# Fitting an antibody to a cobalamin biosynthesis enzyme

How can one antibody surface cover nonpolar side chains, accommodate charges of both signs and supply hydrogen bonds to exposed backbone? That is the problem posed by this site on cobalt-precorrin 5A hydrolase/precorrin-3B C17-methyltransferase from Pseudomonadota.

Target sequence: MTGITFDNSRRHVLGLGCERGTPPDEVMALAAEVLSLGGLVPDELAAIASIDGRAGEPAIVEAARHFGVPLLFFSAARLEEETPRLKNPSDIVFSQVGCHGVAESAALAVCGCNAELAVPKIKSAHATAAIARMRLQKE

Starting antibody Fv: VH: QVQLVQSGAEVKKPGASVKVSCKGSGYTFIGYFMHWVRQAPGQRLEWIGEIMVNSRVKKYNQKFKGRVTLTVDISASTAYMELSSLRSEDTAVYYCARGKNFASAGIWGQGTLVTVSS VL: DVVMTQSPLSLPVTPGEPASISCRSSQSLLDIFGISSLNWYLQKPGQSPQLLIYGASKRASGVPDRFSGSGSGTDFTLKISRVEAEDVGVYYCMQSLEYPYTFGQGTKVEIK

Folding the sequences together gives this model.
């Protein structure tokens, strides 16, 4: 259990992946792009997530600072559990990191089983981004 | 209930060090930044630095010139701020604060008075 | 460092009347989303600061709607539509765009 609180106004998770040393501005531009594709504003994010191998990566940490939301990291093994739900699984990513996706998988992992991809993976030169949405129960 | 509870007041001599603790409860401690801010008597608030709990990535206000160290003990849900080479000008109330949207601090500890006197 | 300048520094008020506090930054606080990284805090006597407004105009959870923030870029305003006795204390603006994060001087609001 991630301890993330979701509600109707804040039910989206931004998943991020990047190469080591990716400029923070590149990741932030990609985050802006993926939010725009989803028709979302920054206030609608409940959390940011990535793979634990990027826990010290400035671009990922600075994204969490900017949005003011919790930042969560998952092992490759945990992210691989999400592979059946991915829109964009990658054998190349699997060979390099041990899971078929980072951005989509991390976002889904925070939301849990009641989640869906709101924006499938997009990428820049050195980074990836995706958005998952928590399905909330009917009112 | 989200709470930040700080250690008690301290009296120190110039040249000594102080370590203030800040225990978080009611939220997922490892997912947030912890900020440290101080307020000298009659003065404005002053940002000291921040630590991202689960990555240990830190930023410090350069004004403190390496005298400040931020650490965390995740198993105890506690953040620490250590300030060394204390001067009388370091007399202040020291606060921990958890970040909120846009890296703003929305939840604050009760404050720890540190008095530096000869 | 980004310099934050508040005016007035002292603001005596009559309960029921509006109040307005100005904050100016030495450089633009706009982020890549066009949102200004400007926050307002209230420190009531003997208490820790509490967040009122973030992103220049968004009220924090539990903050009454008599508090509103406006402005963009470098010039910002906090308004209290009808001041209540419990609103006394020192108001600070704070920028969270550039390290180090910096606060204004504070505006002391008190009942006249």
């Amino acid at each position: 259990m991630t301890g993330i609180t979701f509600d109707n106004s804040r039910r989206h998770v931004l998943g991020l992946g990047c190469e080591r040393g990716t400029p923070p501005d590149e990741v932030m531009a990609l985050a802006a792009e993926v939010l725009s594709l989803g028709g979302l504003v920054p206030d609608e994010l409940a959390a940011i997530a990535s793979i634990d191998g990027r826990a010290g990566e400035p671009a990922i940490v600075e994204a969490a600072r900017h949005f003011g939301v919790p930042l969560l990291f998952f092992s490759a093994a945990r992210l691989e559990e999400e592979t059946p739900r991915l829109k964009n699984p990658s054998d190349i990513v699997f060979s390099q990191v041990g899971c078929h996706g980072v951005a989509e998988s991390a976002a889904l992992a925070v939301c849990g089983c009641n989640a869906e991809l709101a924006v499938p993976k997009i990428k820049s030169a050195h980074a990836t981004a995706a958005i998952a949405r928590m399905r909330l129960q009917k009112e | 209930q989200v709470q930040l509870v700080q250690s008690g007041a301290e009296v120190k001599k110039p040249g000594a060090s102080v370590k203030v603790s800040c225990k978080g409860s009611g939220y997922t401690f490892i997912g947030y930044f912890m900020h440290w801010v101080r307020q000298a008597p009659g003065q404005r608030l002053e940002w000291i630095g921040e630590i991202m709990v689960n990555s240990r990535v830190k930023k410090y206000n350069q004004k403190f010139k390496g005298r400040v160290t931020l650490t965390v003990d995740i198993s105890a849900s506690t953040a620490y701020m250590e300030l060394s080479s204390l001067r009388s000008e370091d007399t202040a109330v020291y606060y921990c604060a958890r970040g909120k949207n846009f890296a703003s601090a929305g939840i604050w500890g009760q404050g720890t008075l540190v008095t530096v006197s000869s | 460092d980004v310099v934050m300048t508040q005016s007035p520094l002292s603001l005596p008020v009559t309960p029921g009347e509006p109040a307005s506090i100005s904050c100016r930054s030495s450089q633009s606080l706009l982020d890549i989303f066009g949102i200004s990284s400007l926050n307002w805090y209230l420190q009531k006597p003997g208490q820790s600061p509490q967040l009122l407004i973030y992103g220049a105009s968004k009220r924090a959870s539990g903050v009454p709607d008599r508090f509103s923030g406006s402005g963009s870029g470098t010039d910002f305003t906090l308004k209290i539509s009808r001041v209540e006795a419990e609103d006394v204390g020192v108001y600070y603006c704070m920028q969270s765009l550039e390290y180090p994060y910096t606060f204004g001087q504070g505006t002391k609001v008190e009942i006249k």

Every structure and binding outcome here is computed, not measured. Numbering is sequential along each chain. Each mutant is built on and compared with the reference, the best design so far.

## Light-chain Y54->W

Problem: Framework residue Y54 grazes target D43. What does a larger ring do?

Solution: The calculation disfavors it, and the reference stays. No reliable pose emerges, so contacts cannot explain why.

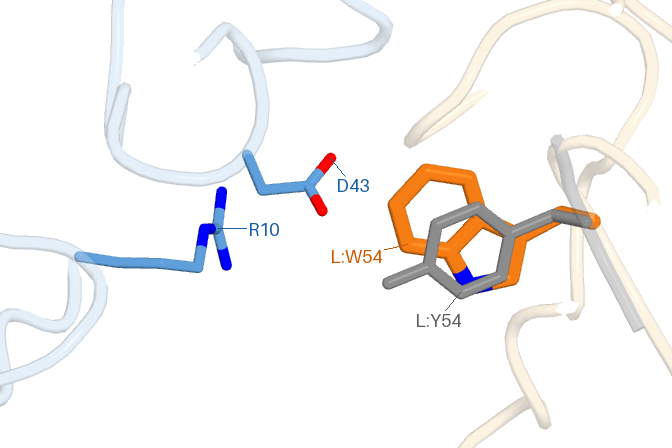
Light-chain Y54->W near target R10 and D43, with the old side chain gray, the new orange and target residues blue. Throughout, dashed lines are the polar contacts of just the one model drawn; the text follows the consensus of the predictions, so the two can differ.

## Light-chain K58->N

Problem: K58 in CDR-L2 lies against target D43 in a salt bridge. How does a neutral amide compare?

Solution: It is strongly disfavored and dropped. The complex cannot be modelled confidently, but asparagine presumably lacks the reach and charge to pair with D43.

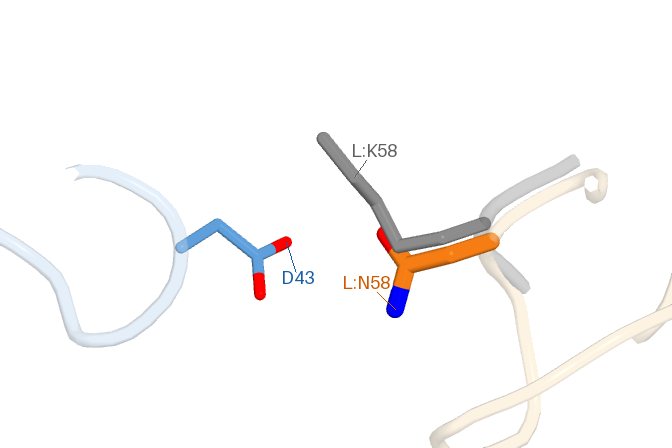
Light-chain K58->N near target D43.

## Heavy-chain G99->N

Problem: G99 in CDR-H3 has no persistent target contact. What follows from adding a side chain?

Solution: The calculation strongly favors this mutant, which becomes the reference. N99 hydrogen-bonds to the backbone of target G68, and heavy-chain F102 now meets target F67. Replacing flexible glycine may settle the loop against the target.

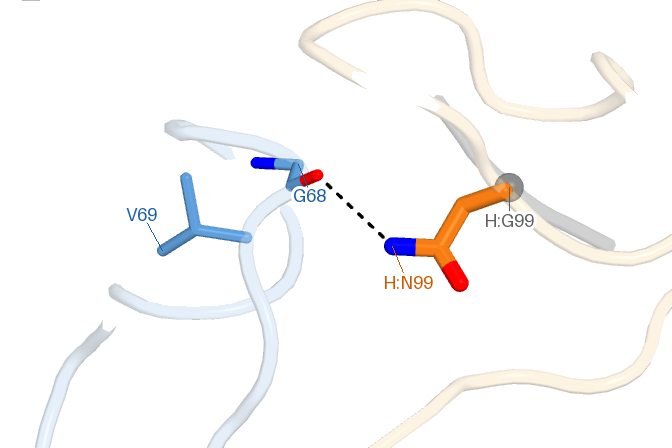
Heavy-chain G99->N near target G68 and V69.

## Heavy-chain M52->Y

Problem: M52 in CDR-H2 rests on target V61 and L71. How does an aromatic ring fare?

Solution: Tyrosine is strongly disfavored, so methionine stays. Y52 keeps V61 but loses L71, and heavy-chain F33 loses V61. A rigid ring probably fits this nonpolar patch less well than a flexible chain.

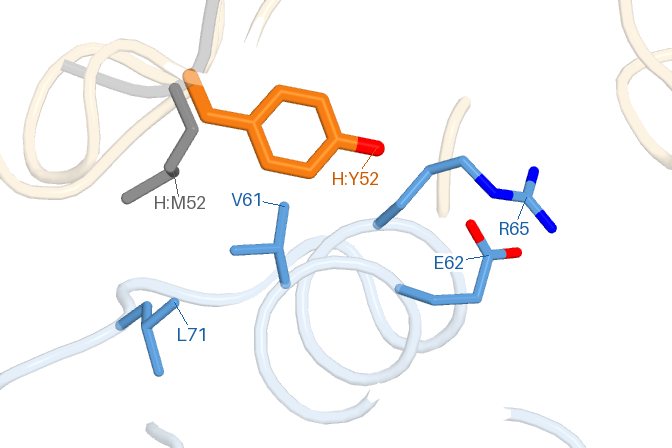
Heavy-chain M52->Y near target V61, R65 and L71.

## Light-chain I32->W/K58->H

Problem: I32 in CDR-L1 touches target M28, while K58 pairs with target D43. What happens when both change?

Solution: The pair is disfavored and discarded. W32 keeps M28 and adds target H66, but H58 makes no lasting contact. Losing the salt bridge is a plausible cause, consistent with K58->N, though neither swap is isolated.

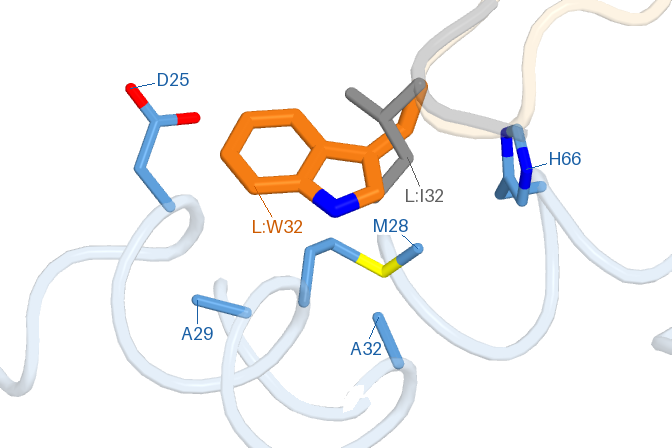
Light-chain I32->W near target M28 and H66.

## Light-chain F33->V

Problem: F33 in CDR-L1 spans target M28, A32, L35, P42, H66 and F67. How does a smaller hydrophobe compare?

Solution: The calculation disfavors valine, and F33 remains. V33 misses L35 and H66. Light-chain I32 gains target A29, but light-chain D31 loses H66 and heavy-chain N99 loses its bond to target G68. The ring likely fills this patch and positions other contacts.

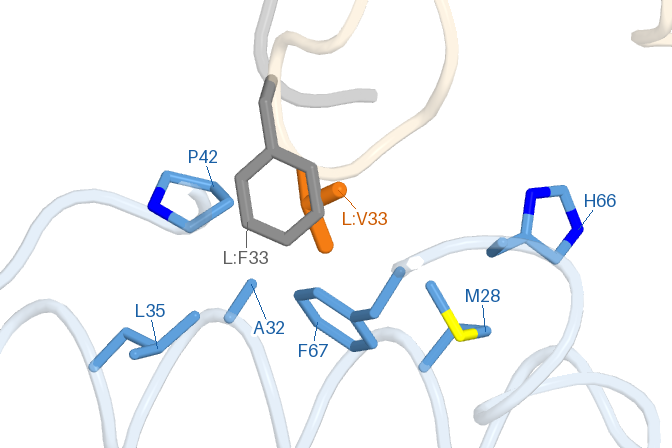
Light-chain F33->V near target M28, L35, H66 and F67.

## Heavy-chain N101->G

Problem: N101 in CDR-H3 only skims target R10, F67, G68 and V69. What does removing its side chain do?

Solution: This swap is disfavored and left behind. G101 still skims all but R10. Such faint contacts explain little, though glycine may loosen the loop.

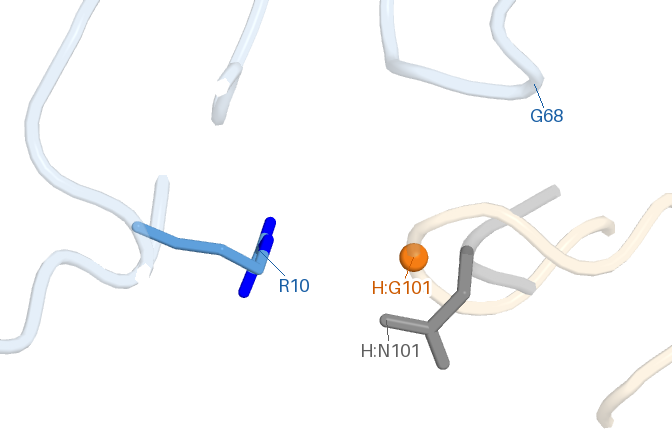
Heavy-chain N101->G near target R10 and G68.

## Heavy-chain G31->A

Problem: G31 in CDR-H1 shares a backbone hydrogen bond with target L71. What does a methyl group change?

Solution: Alanine is favored by the calculation and enters the reference. It keeps the bond and touches target P70 and L72, probably adding nonpolar contact without disturbing the backbone pairing.

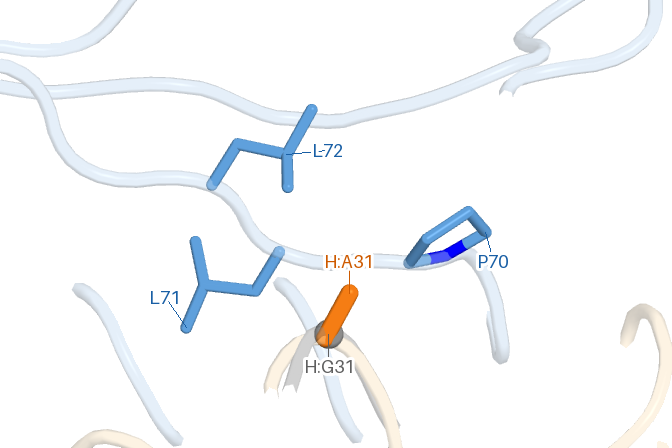
Heavy-chain G31->A near target P70, L71 and L72.

## Heavy-chain K100->G/N101->R

Problem: In CDR-H3, K100 brushes target G68, and N101 now bonds with it backbone to backbone. How does this double swap fare?

Solution: The calculation favors it, and both swaps carry forward. G100 still brushes G68. R101 keeps the backbone bond, forms a salt bridge with target D43 and hydrogen-bonds to the backbones of target D43 and L45. These gains may outweigh its contact with positive target R10 and a lost hydrogen bond between light-chain Y99 and target R65. This mutant alone cannot divide the credit.

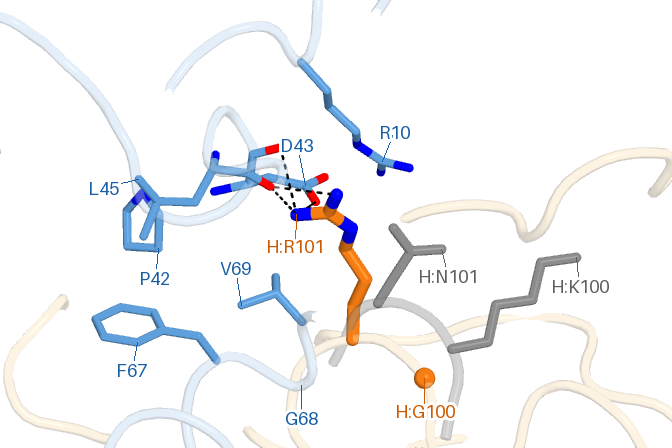
Heavy-chain K100->G/N101->R near target R10, D43, L45 and G68.

## Heavy-chain S55->G

Problem: S55 in CDR-H2 sits against target A55. What if it becomes glycine?

Solution: The calculation is indifferent, and serine stays. G55 only grazes target A55 and G56, and heavy-chain R101 loses its bond to target G68. The serine contact seems to contribute little.

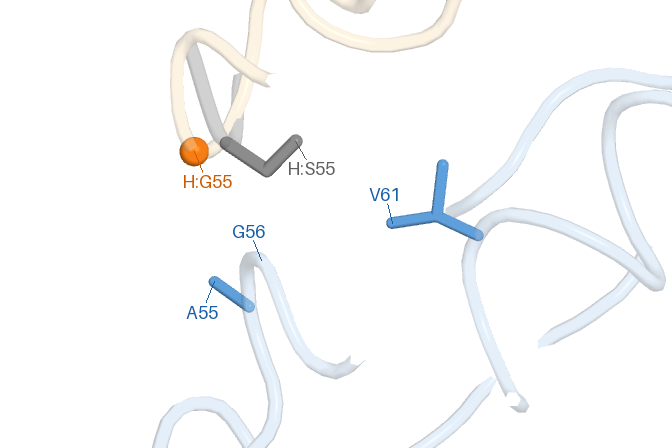
Heavy-chain S55->G near target A55, G56 and V61.

## Light-chain Y99->Q

Problem: Y99 in CDR-L3 leans on target R65. How does glutamine compare?

Solution: The result is about level, leaving the reference unchanged. Q99 hardly reaches R65, and light-chain Y101 loses its hydrogen bond there. A new salt bridge from heavy-chain E50 to R65 may compensate.

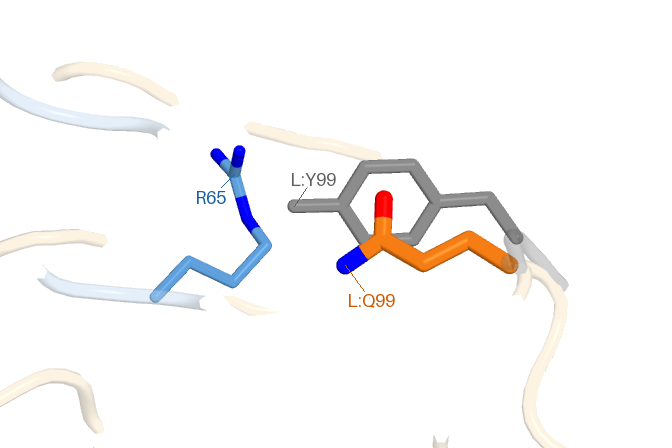
Light-chain Y99->Q near target R65.

## Light-chain Y99->F

Problem: What if the same tyrosine, lying against target R65, loses only its hydroxyl?

Solution: Neither is clearly favored, so tyrosine stays. F99 keeps the contact, and R65 again trades light-chain Y101 for heavy-chain E50, while heavy-chain R101 loses its bond to target G68. R65 apparently accepts alternative partners.

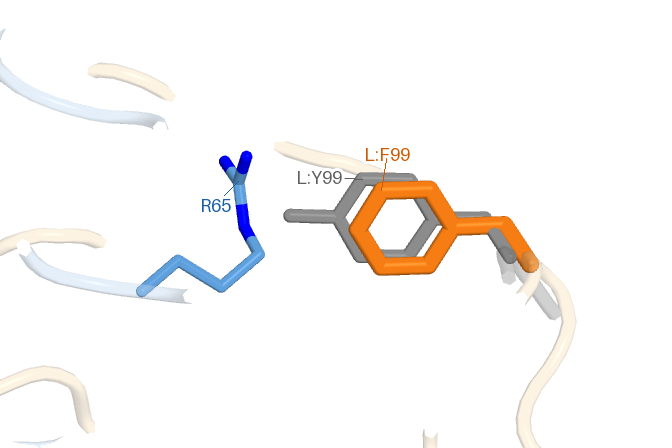
Light-chain Y99->F near target R65.

## Heavy-chain F102->V

Problem: F102 in CDR-H3 covers target P42, D43 and F67 and bonds backbone to backbone with F67. What does shrinking it do?

Solution: The prediction hardly shifts, and the reference holds. V102 keeps only the backbone bond, while D43 loses light-chain K58 and its backbone hydrogen bond from heavy-chain R101. The contacts do not explain why these losses are tolerated.

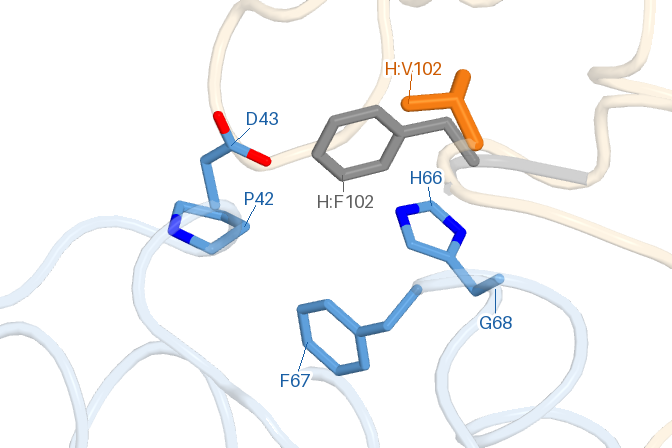
Heavy-chain F102->V near target P42, D43 and F67.

## Heavy-chain G100->K

Problem: G100 lightly touches target G68. What happens if lysine returns beside heavy-chain R101?

Solution: The reversal is disfavored, so glycine stays and earns credit of its own in this setting. K100 also just brushes G68. R101 gains packing against target D43 and V69, but heavy-chain F102 loses its packing against target F67, as does light-chain Y54 against D43. Glycine may permit a better loop shape.

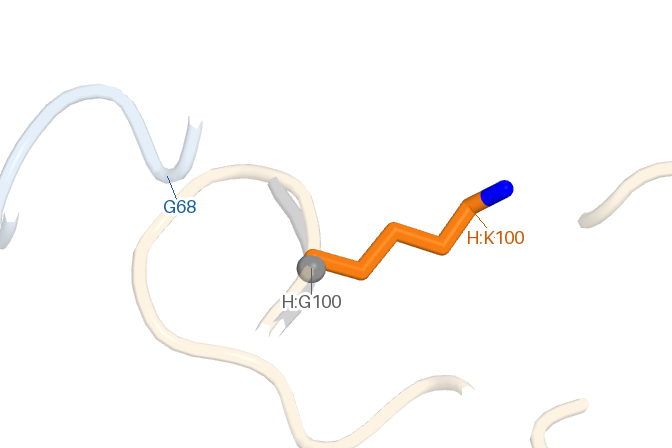
Heavy-chain G100->K near target G68.

## Light-chain L97->R

Problem: L97 in CDR-L3 scarcely reaches target R65. What does a positive charge do here?

Solution: The calculation shows no clear preference, and leucine remains. R97 brings like charge near R65, and light-chain Y54 loses packing against target D43. Solvent may screen the repulsion at this peripheral position.

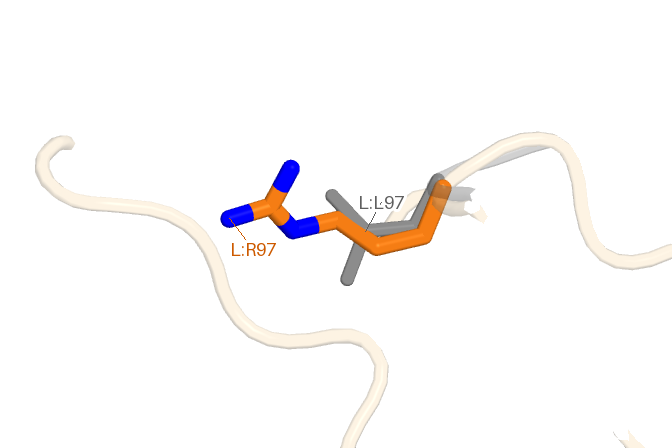
Light-chain L97->R, with no target residue close enough to draw.

## Light-chain I32->M

Problem: I32 contacts target M28. How does an unbranched hydrophobe fare?

Solution: It roughly ties and is not adopted. M32 makes the same contact, suggesting that either shape serves.

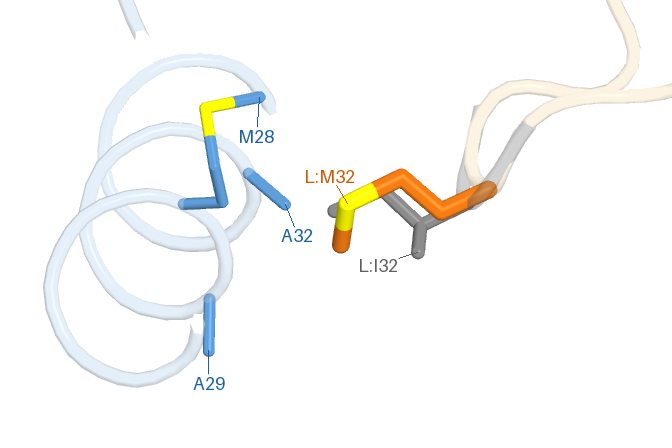
Light-chain I32->M near target M28, A29 and A32.

## Heavy-chain N54->G

Problem: N54 in CDR-H2 hydrogen-bonds to the backbone of target L71 and touches target F73. What does glycine change?

Solution: The outcome is essentially unchanged, and asparagine stays. G54 has no consistent target contact, so the contacts leave this tie unexplained.

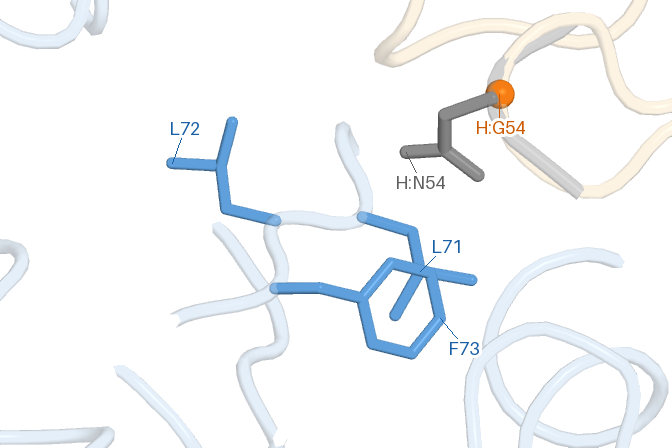
Heavy-chain N54->G near target L71, L72 and F73.

## What this target wants

The best design carries heavy-chain G31->A/G99->N/K100->G/N101->R and is strongly favored over the start by the calculation.

Final sequence: VH: QVQLVQSGAEVKKPGASVKVSCKGSGYTFIAYFMHWVRQAPGQRLEWIGEIMVNSRVKKYNQKFKGRVTLTVDISASTAYMELSSLRSEDTAVYYCARNGRFASAGIWGQGTLVTVSS VL: DVVMTQSPLSLPVTPGEPASISCRSSQSLLDIFGISSLNWYLQKPGQSPQLLIYGASKRASGVPDRFSGSGSGTDFTLKISRVEAEDVGVYYCMQSLEYPYTFGQGTKVEIK

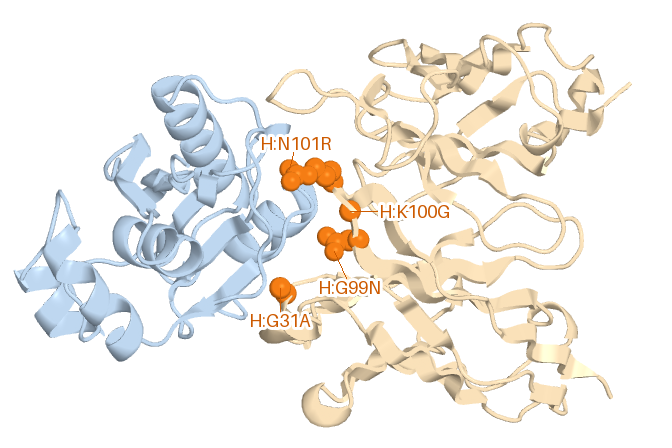
The final complex, with the target pale blue, the binder pale orange and side chains that differ from the start as orange spheres.

The predictions favor a heavy-chain CDR-H3 that pairs with the target backbone at F67 and G68, with asparagine at 99, glycine at 100 and an arginine at 101 reaching target D43. N99 brings a large gain, although its own hydrogen bond is not evident in the final model. Alanine is preferred to glycine at heavy-chain 31, beside target P70.

They also favor flexible methionine at heavy-chain 52 against target V61 and L71, an aromatic ring at light-chain 33 across the patch around target F67, and lysine at light-chain 58 near D43. Heavy-chain 54, 55 and 102 and light-chain 32, 97 and 99 tolerate the single swaps tried, without gain.

The predictions argue against bulkier rings at heavy-chain 52 or light-chain 54, shrinking light-chain F33, removing the charge of light-chain K58, glycine at heavy-chain 101, and lysine at heavy-chain 100 beside R101.